# Reading a docking domain's surface with a nanobody

The surface this nanobody covers is a patchwork of strands, short helices and loops, with hydrophobic side chains, exposed backbone and several arginines. It belongs to a TubC N-terminal docking domain-containing protein from Desulfomonile tiedjei.

Target sequence: MGISLEEIIMERITGPGWVATRGVVRDPRSASSAEIEEAEQAMKNLAERGLVTLWRLILEHDGSQMLAAAKPGLQLDKDLEERGAWAKAELY

Starting nanobody: EVQLVESGGGVVQPGGSLRLSCVASRITYDLNYVAWYRQTPGNQRDWLATISLKGIADYADSVKGRFTVSRDNAKNTVYLQMNSLRPEDTALYYCRDQFSGYWGQGTLVTVSS

In silico complex, binder last:
């Protein structure tokens, strides 16, 4: 529990290459809007430092959107199309 | 509210095999992009493998060659086949939907004689 959101984000992209905001909050079922905004700000801080790129995920089921951070060089839009997902990605 | 449910954990001897399953608690929730993690006491959850909707998988170096992630979309189930198990594979194993961020409750795997 003593690690920062930025550290969590960097850990969570190690394997899959990317993570959405809901993937870094403690419990996405009960996360407040403030918790989501904190995760988004952490992603933006990392992007300003060049450690991640930012993407808008658009869920195909309901059109809802989330911010995601990806490791540099990952083309998340192409990755999701090629691998298949119930979502699209656009560069933020 | 959707929950992920892991099953298939248990006690096996070194060199043994187990197959874990990950399902959603609601029949109408389609598993999307799923990842497996494990956690030992006092440590963060370690990423093991990820599988996309089309079944394309990636693995952590520590399990590559021994673990295989797969999915059966007709059954809306993701599996983790664990072979050549070692005592250091003893952990609580979690699946996670990459988009929703939901975790399961975990299933315990113990590798010991």
């Amino acid at each position: 529990m003593g690690i920062s959101l930025e550290e969590i984000i960097m850990e969570r992209i190690t394997g899959p290459g990317w993570v959405a905001t809901r993937g870094v909050v403690r419990d996405p079922r009960s996360a407040s809007s403030a918790e989501i905004e904190e995760a988004e700000q952490a992603m933006k801080n990392l992007a300003e430092r060049g450690l991640v790129t930012l993407w808008r995920l658009i869920l195909e089921h309901d059109g809802s959107q989330m911010l995601a951070a990806a490791k540099p060089g990952l083309q998340l839009d192409k990755d999701l199309e090629e691998r298949g997902a119930w979502a699209k990605a656009e560069l933020y | 509210e959707v929950q992920l449910v892991e099953s298939g954990g248990g006690v096996v001897q070194p060199g043994g095999s187990l197959r874990l399953s990950c399902v959603a608690s609601r029949i109408t929730y389609d598993l999307n992009y799923v990842a497996w993690y494990r956690q030992t006491p006092g440590n963060q959850r370690d990423w093991l493998a990820t599988i996309s909707l089309k079944g394309i998988a990636d693995y952590a170096d520590s399990v590559k060659g021994r673990f295989t992630v797969s999915r059966d979309n007709a059954k809306n189930t993701v599996y983790l086949q664990m072979n050549s198990l070692r005592p250091e594979d003893t952990a609580l194993y979690y699946c996670r939907d990459q988009f929703s961020g939901y975790w399961g409750q975990g299933t315990l795997v113990t590798v010991s004689s």

Every structure and outcome here is computed, not measured. Residues are numbered sequentially along each chain, without an antibody numbering scheme. Each variant is built on the best design so far, the incumbent, and compared with it.

## F99W

Q: The binder's F99, in CDR3, lies against target W18, L57, L59, M66, L80, A85 and A87. How does F99W stack up against the starting design on predicted binding?

A: Behind it. The variant has no reliable docked position. Tryptophan suits hydrophobic surfaces, but its double ring is probably too large for this one.

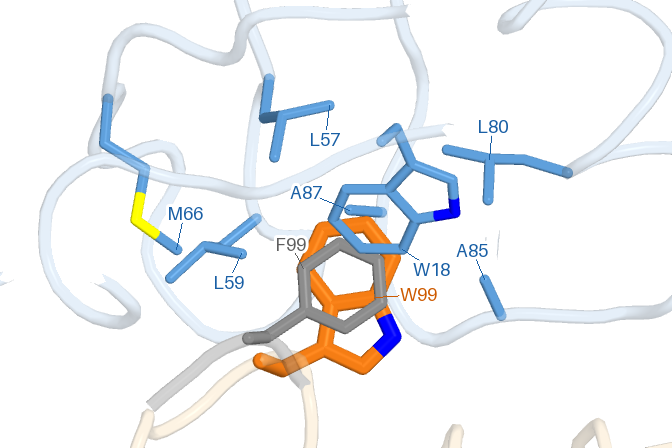
F99W beside target W18, L57, L59 and M66, with the old side chain gray, the new one orange and target residues blue. Each close-up shows one of several predicted models, with close polar atoms joined by dashes; the text goes by what most predictions agree on, which may be fewer bonds.

## N32S+F99V

Q: In CDR1, the binder's N32 touches target A85 and W86 and hydrogen-bonds to the W86 backbone, while F99 covers the hydrophobic patch. Is N32S+F99V predicted to gain affinity?

A: Yes, and it becomes the incumbent. S32 keeps the bond and contact with W86, while V99 retains only target A87. Binder Y33 gains target A85 but loses its bond to D79, and binder S100 loses its bond to target R22. Smaller side chains may let the loops settle better, though neither mutation can be credited alone.

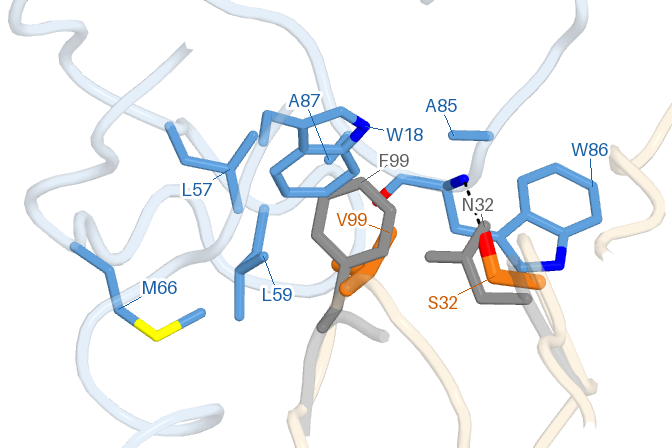
N32S+F99V with target W18, A85, W86 and A87.

## D58Y

Q: The binder's D58, in CDR2, forms a salt bridge with target R83. I need a binder at least as good as the incumbent. Is D58Y predicted to clear that bar?

A: No, it falls far short, and its placement is uncertain. Tyrosine removes the negative charge and adds bulk, so the arginine probably loses an important partner.

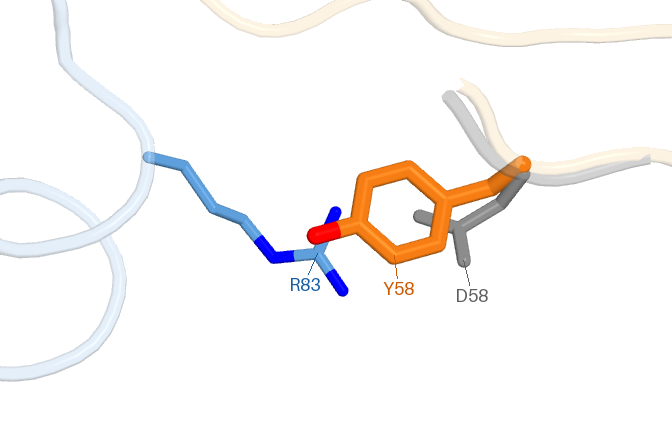
D58Y, laid onto the earlier design's pose, with target R83.

## S100H

Q: The binder's S100, in CDR3, only grazes target R22 and P28. In the model, does S100H tighten or loosen the complex?

A: It tightens it, and H100 is carried forward. The histidine brushes the same residues plus target L59. Binder V2 gains a backbone hydrogen bond to target R29, while binder L31 loses one to target W86. The ring may fill spare room, but such light contacts don't settle the cause.

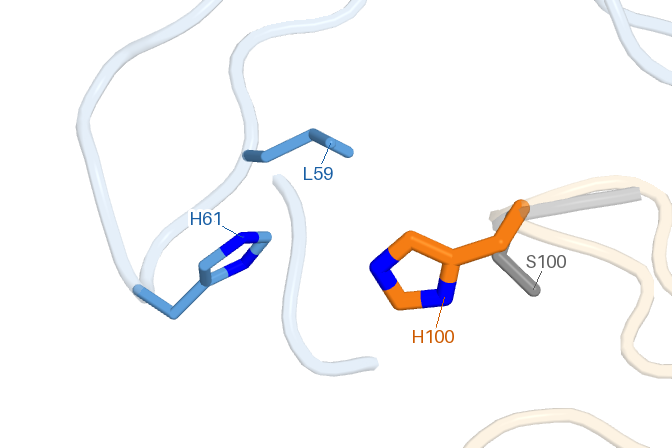
S100H near target L59 and H61.

## G101Y

Q: Next along CDR3, the binder's G101 sits lightly against target R22, G23 and P28. Where does G101Y stand against the incumbent on predicted binding?

A: Far behind. Y101 reaches target R22 and M66, and binder V99 and H100 gain contact with target W18 and L59, respectively. But binder V2 loses its bond to target R29, and binder R96 its packing against target G23. The loop may need glycine's small size or flexibility more than extra contacts.

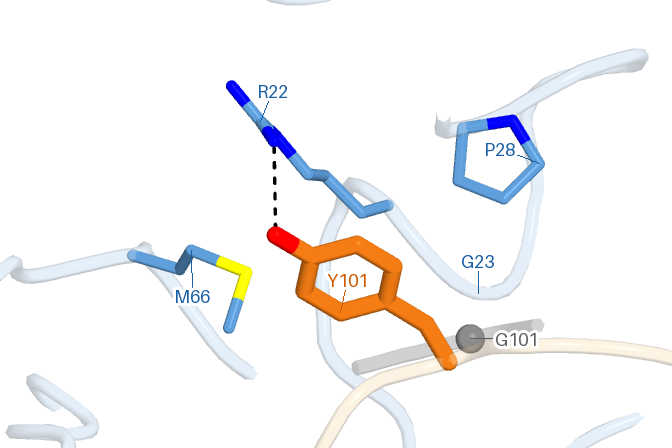
G101Y among target R22, G23, P28 and M66.

## T50D

Q: The binder's T50, in CDR2, just skims target P16. Is T50D a gain-of-affinity mutation in the model?

A: No, predicted affinity drops sharply, and no convincing complex forms. So faint a contact explains little, but a charge beside a nonpolar proline may be costly to shield from water.

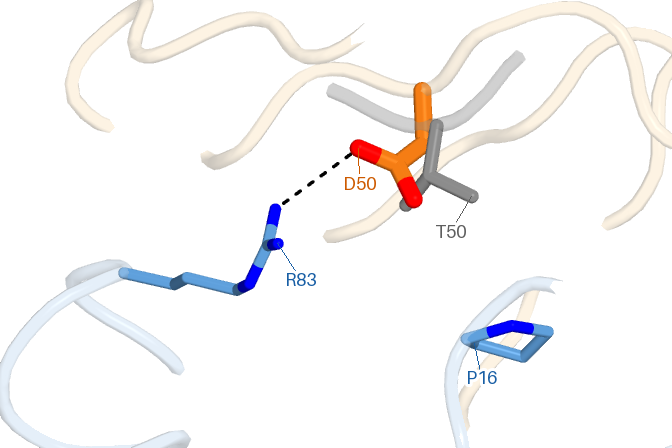
T50D with target P16 and R83.

## Q98A

Q: The binder's Q98, in CDR3, rests against target P16 and W18 and hydrogen-bonds to the W18 backbone. Is Q98A predicted to at least match the incumbent?

A: No, it misses by a wide margin, without a dependable binding mode. Alanine has neither glutamine's reach nor its amide, which suggests that the bond, the packing or both help anchor CDR3.

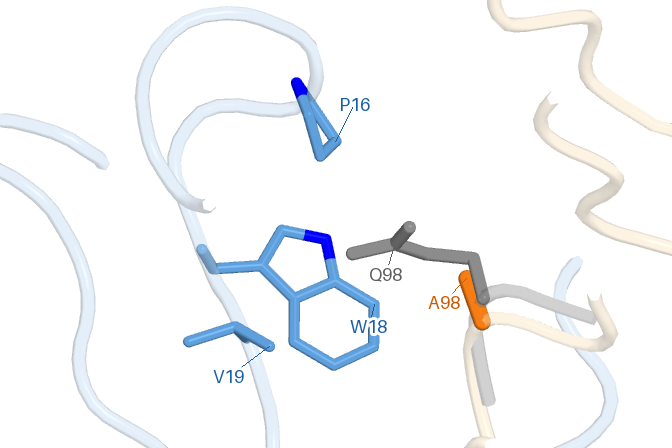
Q98A beside target P16, W18 and V19.

## V99L+H100S

Q: The binder's V99 contacts target A87, and H100 brushes target R22, P28 and L59. Does V99L+H100S tighten or loosen the modelled complex?

A: It loosens it. L99 touches target W18, W86 and A87, S100 regains its backbone bond to target R22, and binder Y33 recovers target W18 and D79. Those additions don't explain a loss. Undoing the helpful S100H may account for it, so leucine's own effect is unclear.

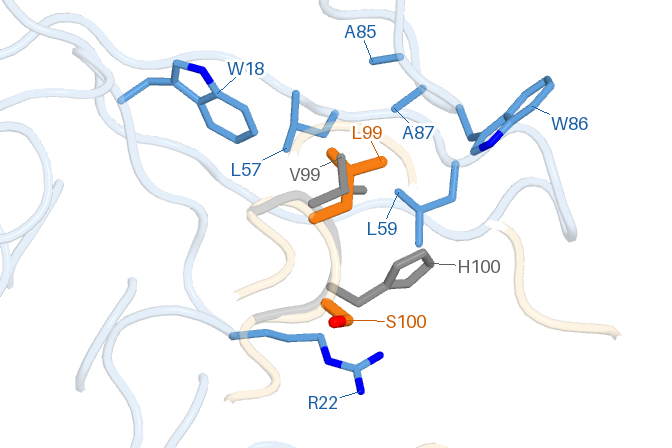
V99L+H100S with target W18, R22, L59, W86 and A87.

## I56W

Q: The binder's I56, in CDR2, leans on target R83. How does I56W compare with the incumbent on predicted binding?

A: It trails badly, and the model cannot place it with confidence. Tryptophan can stack on arginine, but here its bulk may crowd the CDR2 residues surrounding R83.

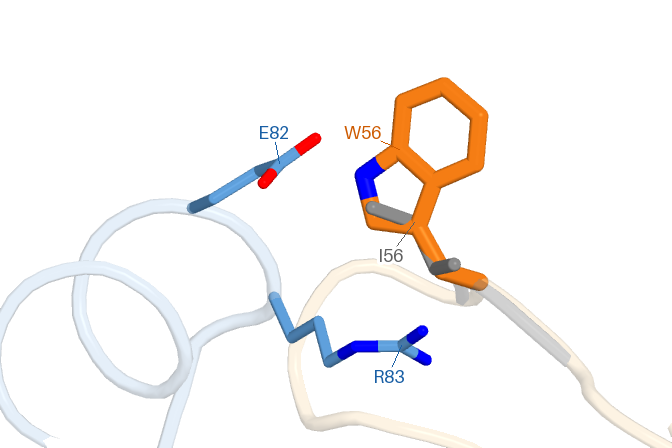
I56W, laid onto the earlier design's pose, with target E82 and R83.

## I56R

Q: The binder's I56 again starts against target R83, which neighbours the acidic E82. Is I56R expected to raise affinity?

A: No, predicted affinity falls steeply, with no trustworthy pose. A positive charge might repel target R83. Together with I56W, this suggests the site prefers a compact, uncharged side chain.

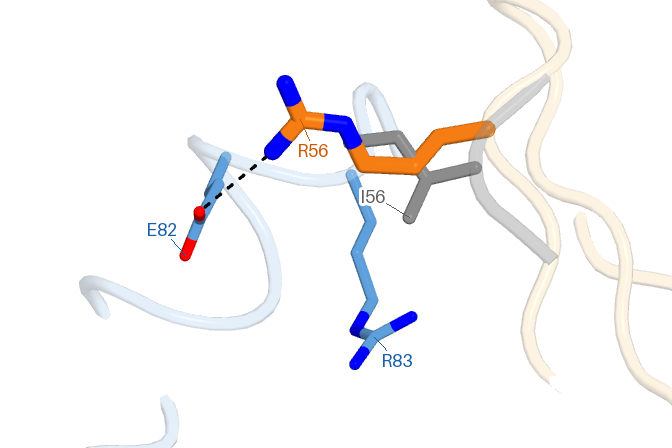
I56R next to target E82 and R83.

## S32T

Q: The binder's S32 touches target W86 and hydrogen-bonds to its backbone. Is S32T predicted to do at least as well as the incumbent?

A: No, it falls short. T32 keeps the contact but loses the bond, and binder L53 slips off target A85. Serine and asparagine both make that bond, so threonine's branching methyl may turn its hydroxyl away.

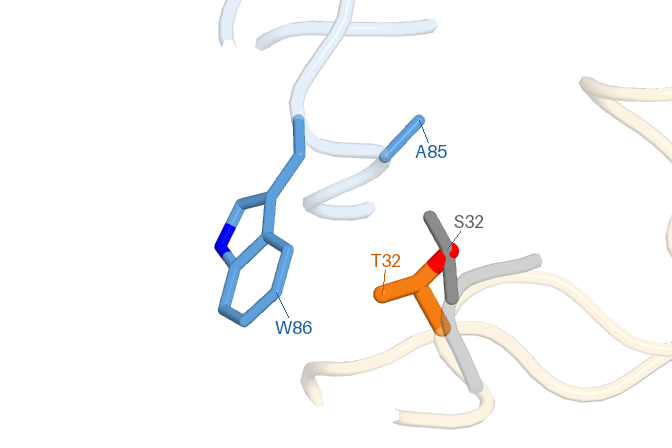
S32T beside target A85 and W86.

## D30L

Q: The binder's D30, in CDR1, now makes only glancing contact with target W86. In the model, does D30L tighten or loosen the complex?

A: It tightens it, giving a new incumbent. L30 also just grazes W86. Binder S32 gains target A85 and binder Y33 gains target W18, while binder L53 lets go of target G84 and A85. Removing a charge beside an aromatic ring may help, but the contacts offer no clear explanation.

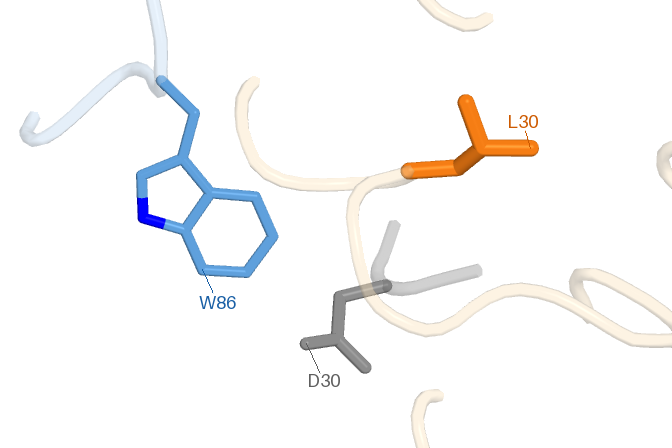
D30L near target W86.

## L30N+Y33V

Q: The binder's L30 skims target W86, and Y33, also in CDR1, nestles against target W18, L80, R83 and A85. How does L30N+Y33V stack up on predicted binding?

A: Behind the incumbent. N30 meets W86 more fully, but V33 keeps only A85. Binder L53 regains target G84 and A85, while binder S32, Q44 and I56 lose target A85, I3 and E82, respectively. The missing ring is a plausible cause, though either mutation could contribute.

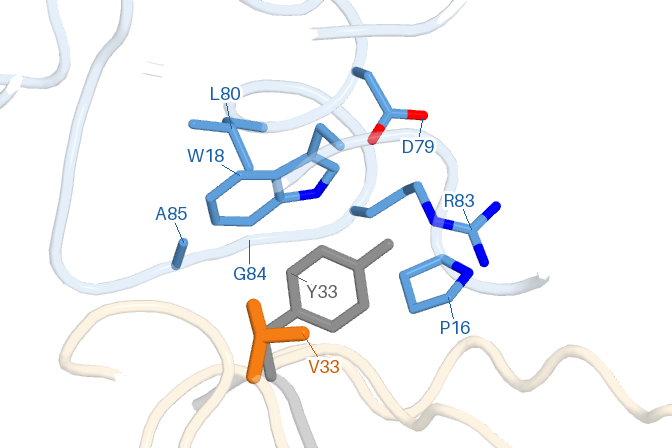
Y33V with target W18, L80, R83 and A85.

## Y29M+Y33L

Q: The binder's Y29, in CDR1, rests on target H61, and Y33 spans target W18, L80, R83 and A85. Does Y29M+Y33L improve computed affinity?

A: No, it reduces it. M29 finds no lasting partner, and L33 holds only W18 and A85. Binder K54 gains a bond to the target E81 backbone, but binder I56 and V99 lose target E82 and A87. Either lost ring could be responsible.

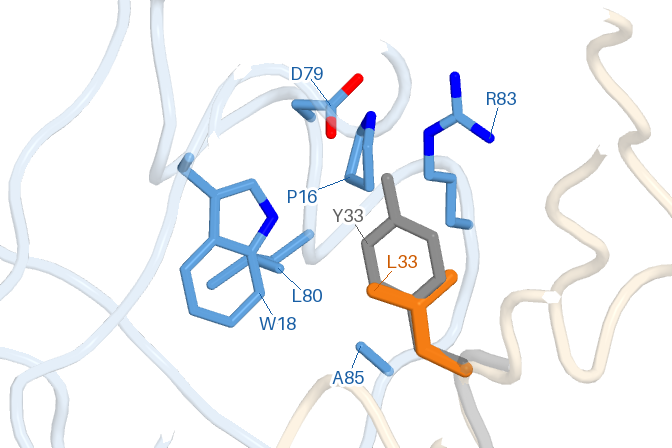
Y33L with target W18, L80, R83 and A85.

## S52T

Q: The binder's S52, in CDR2, touches target R83 and hydrogen-bonds to its backbone. Does S52T meet the incumbent's bar for predicted binding?

A: No, it comes in below. T52 keeps both interactions, and binder Y33 and K54 gain hydrogen bonds to target W18 and the E81 backbone. The contacts don't account for the decline, though the added methyl might strain a close fit.

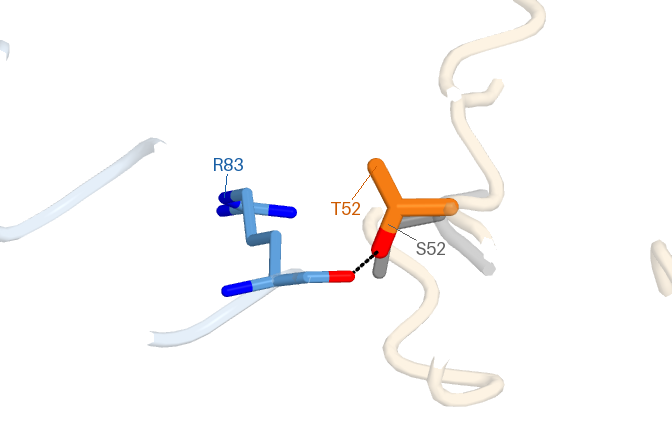
S52T against target R83.

## K54Y

Q: The binder's K54, in CDR2, lies along target R83 and G84, with a backbone-to-backbone hydrogen bond to R83. Does K54Y tighten or loosen the predicted complex?

A: It loosens it greatly, leaving the docking uncertain. Tyrosine could in principle keep a backbone bond, so the trouble may be its rigid ring, or the loss of a positive charge near target E81 and E82.

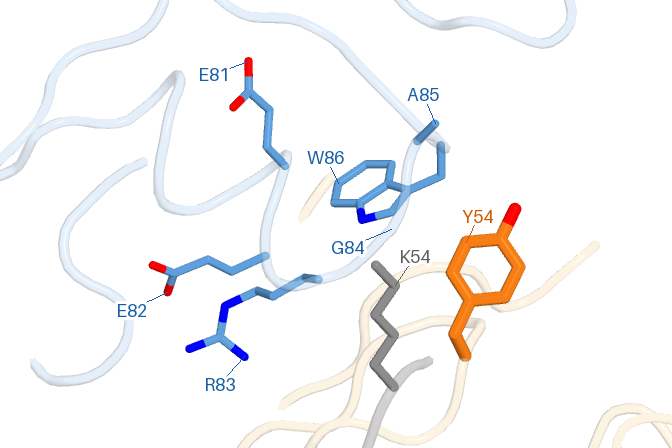
K54Y alongside target E81, E82, R83 and G84.

## Q98S

Q: The binder's Q98 still contacts target P16 and W18 and bonds to the W18 backbone. How does Q98S fare against the incumbent on predicted binding?

A: Far worse. S98 loses the bond and hardly reaches W18. Binder L30 and L53 gain backbone bonds to target W86 and G84, but binder S32 loses its W86 bond, and Y33 and I56 each shed a contact. Like alanine, serine is probably too short.

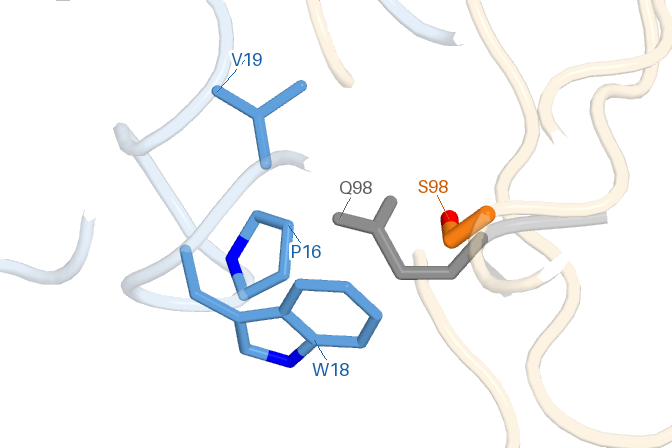
Q98S beside target P16, W18 and V19.

## Y33F

Q: The binder's Y33 sets its ring against target W18, L80, R83 and A85. Is Y33F predicted to be a gain-of-affinity mutation?

A: No, predicted affinity is about unchanged, and the incumbent stays. F33 keeps the same partners, and binder L53 picks up target G84. The hydroxyl seems dispensable. Both variants that removed the ring fared worse, though each carried another mutation.

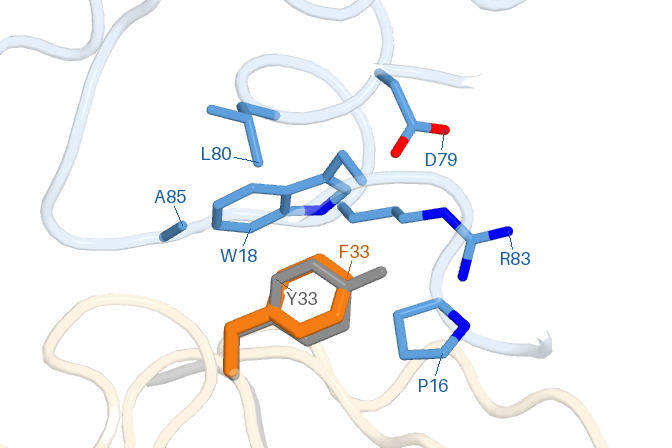
Y33F with target W18, L80, R83 and A85.

## The resulting design

The best design carries D30L+N32S+F99V+S100H. It is predicted to bind far better than the starting nanobody, and its interface is modelled with confidence.

Final sequence: EVQLVESGGGVVQPGGSLRLSCVASRITYLLSYVAWYRQTPGNQRDWLATISLKGIADYADSVKGRFTVSRDNAKNTVYLQMNSLRPEDTALYYCRDQVHGYWGQGTLVTVSS

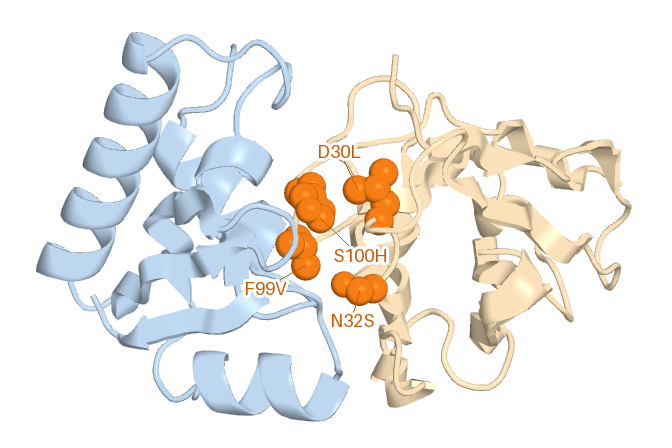
The whole final complex, with the target pale blue, the binder pale orange and side chains that differ from the start as orange spheres.

## What this target wants

The predictions favor a CDR2 that cradles target R83: a serine at binder position 52 bonding to its backbone, lysine at 54, a compact hydrophobic isoleucine at 56 and a salt-bridging aspartate at 58. Every replacement tried at these positions is predicted to weaken binding.

In CDR3, they favor glutamine at 98, long enough to bond to the target W18 backbone, followed by valine at 99, histidine at 100 near target L59, and glycine at 101. In CDR1, they favor leucine over aspartate at 30, serine at 32 bonding to the target W86 backbone, and probably an aromatic ring at 33, where tyrosine and phenylalanine serve about equally. Valine 99 and serine 32 earned their places only as a pair.

The modelled results argue against large aromatics at binder positions 54, 56, 58 and 101, tryptophan at 99, aspartate at 50, arginine at 56, short side chains at 98, and threonine at 32 or 52. On this surface, extra contacts alone are a poor guide to predicted binding.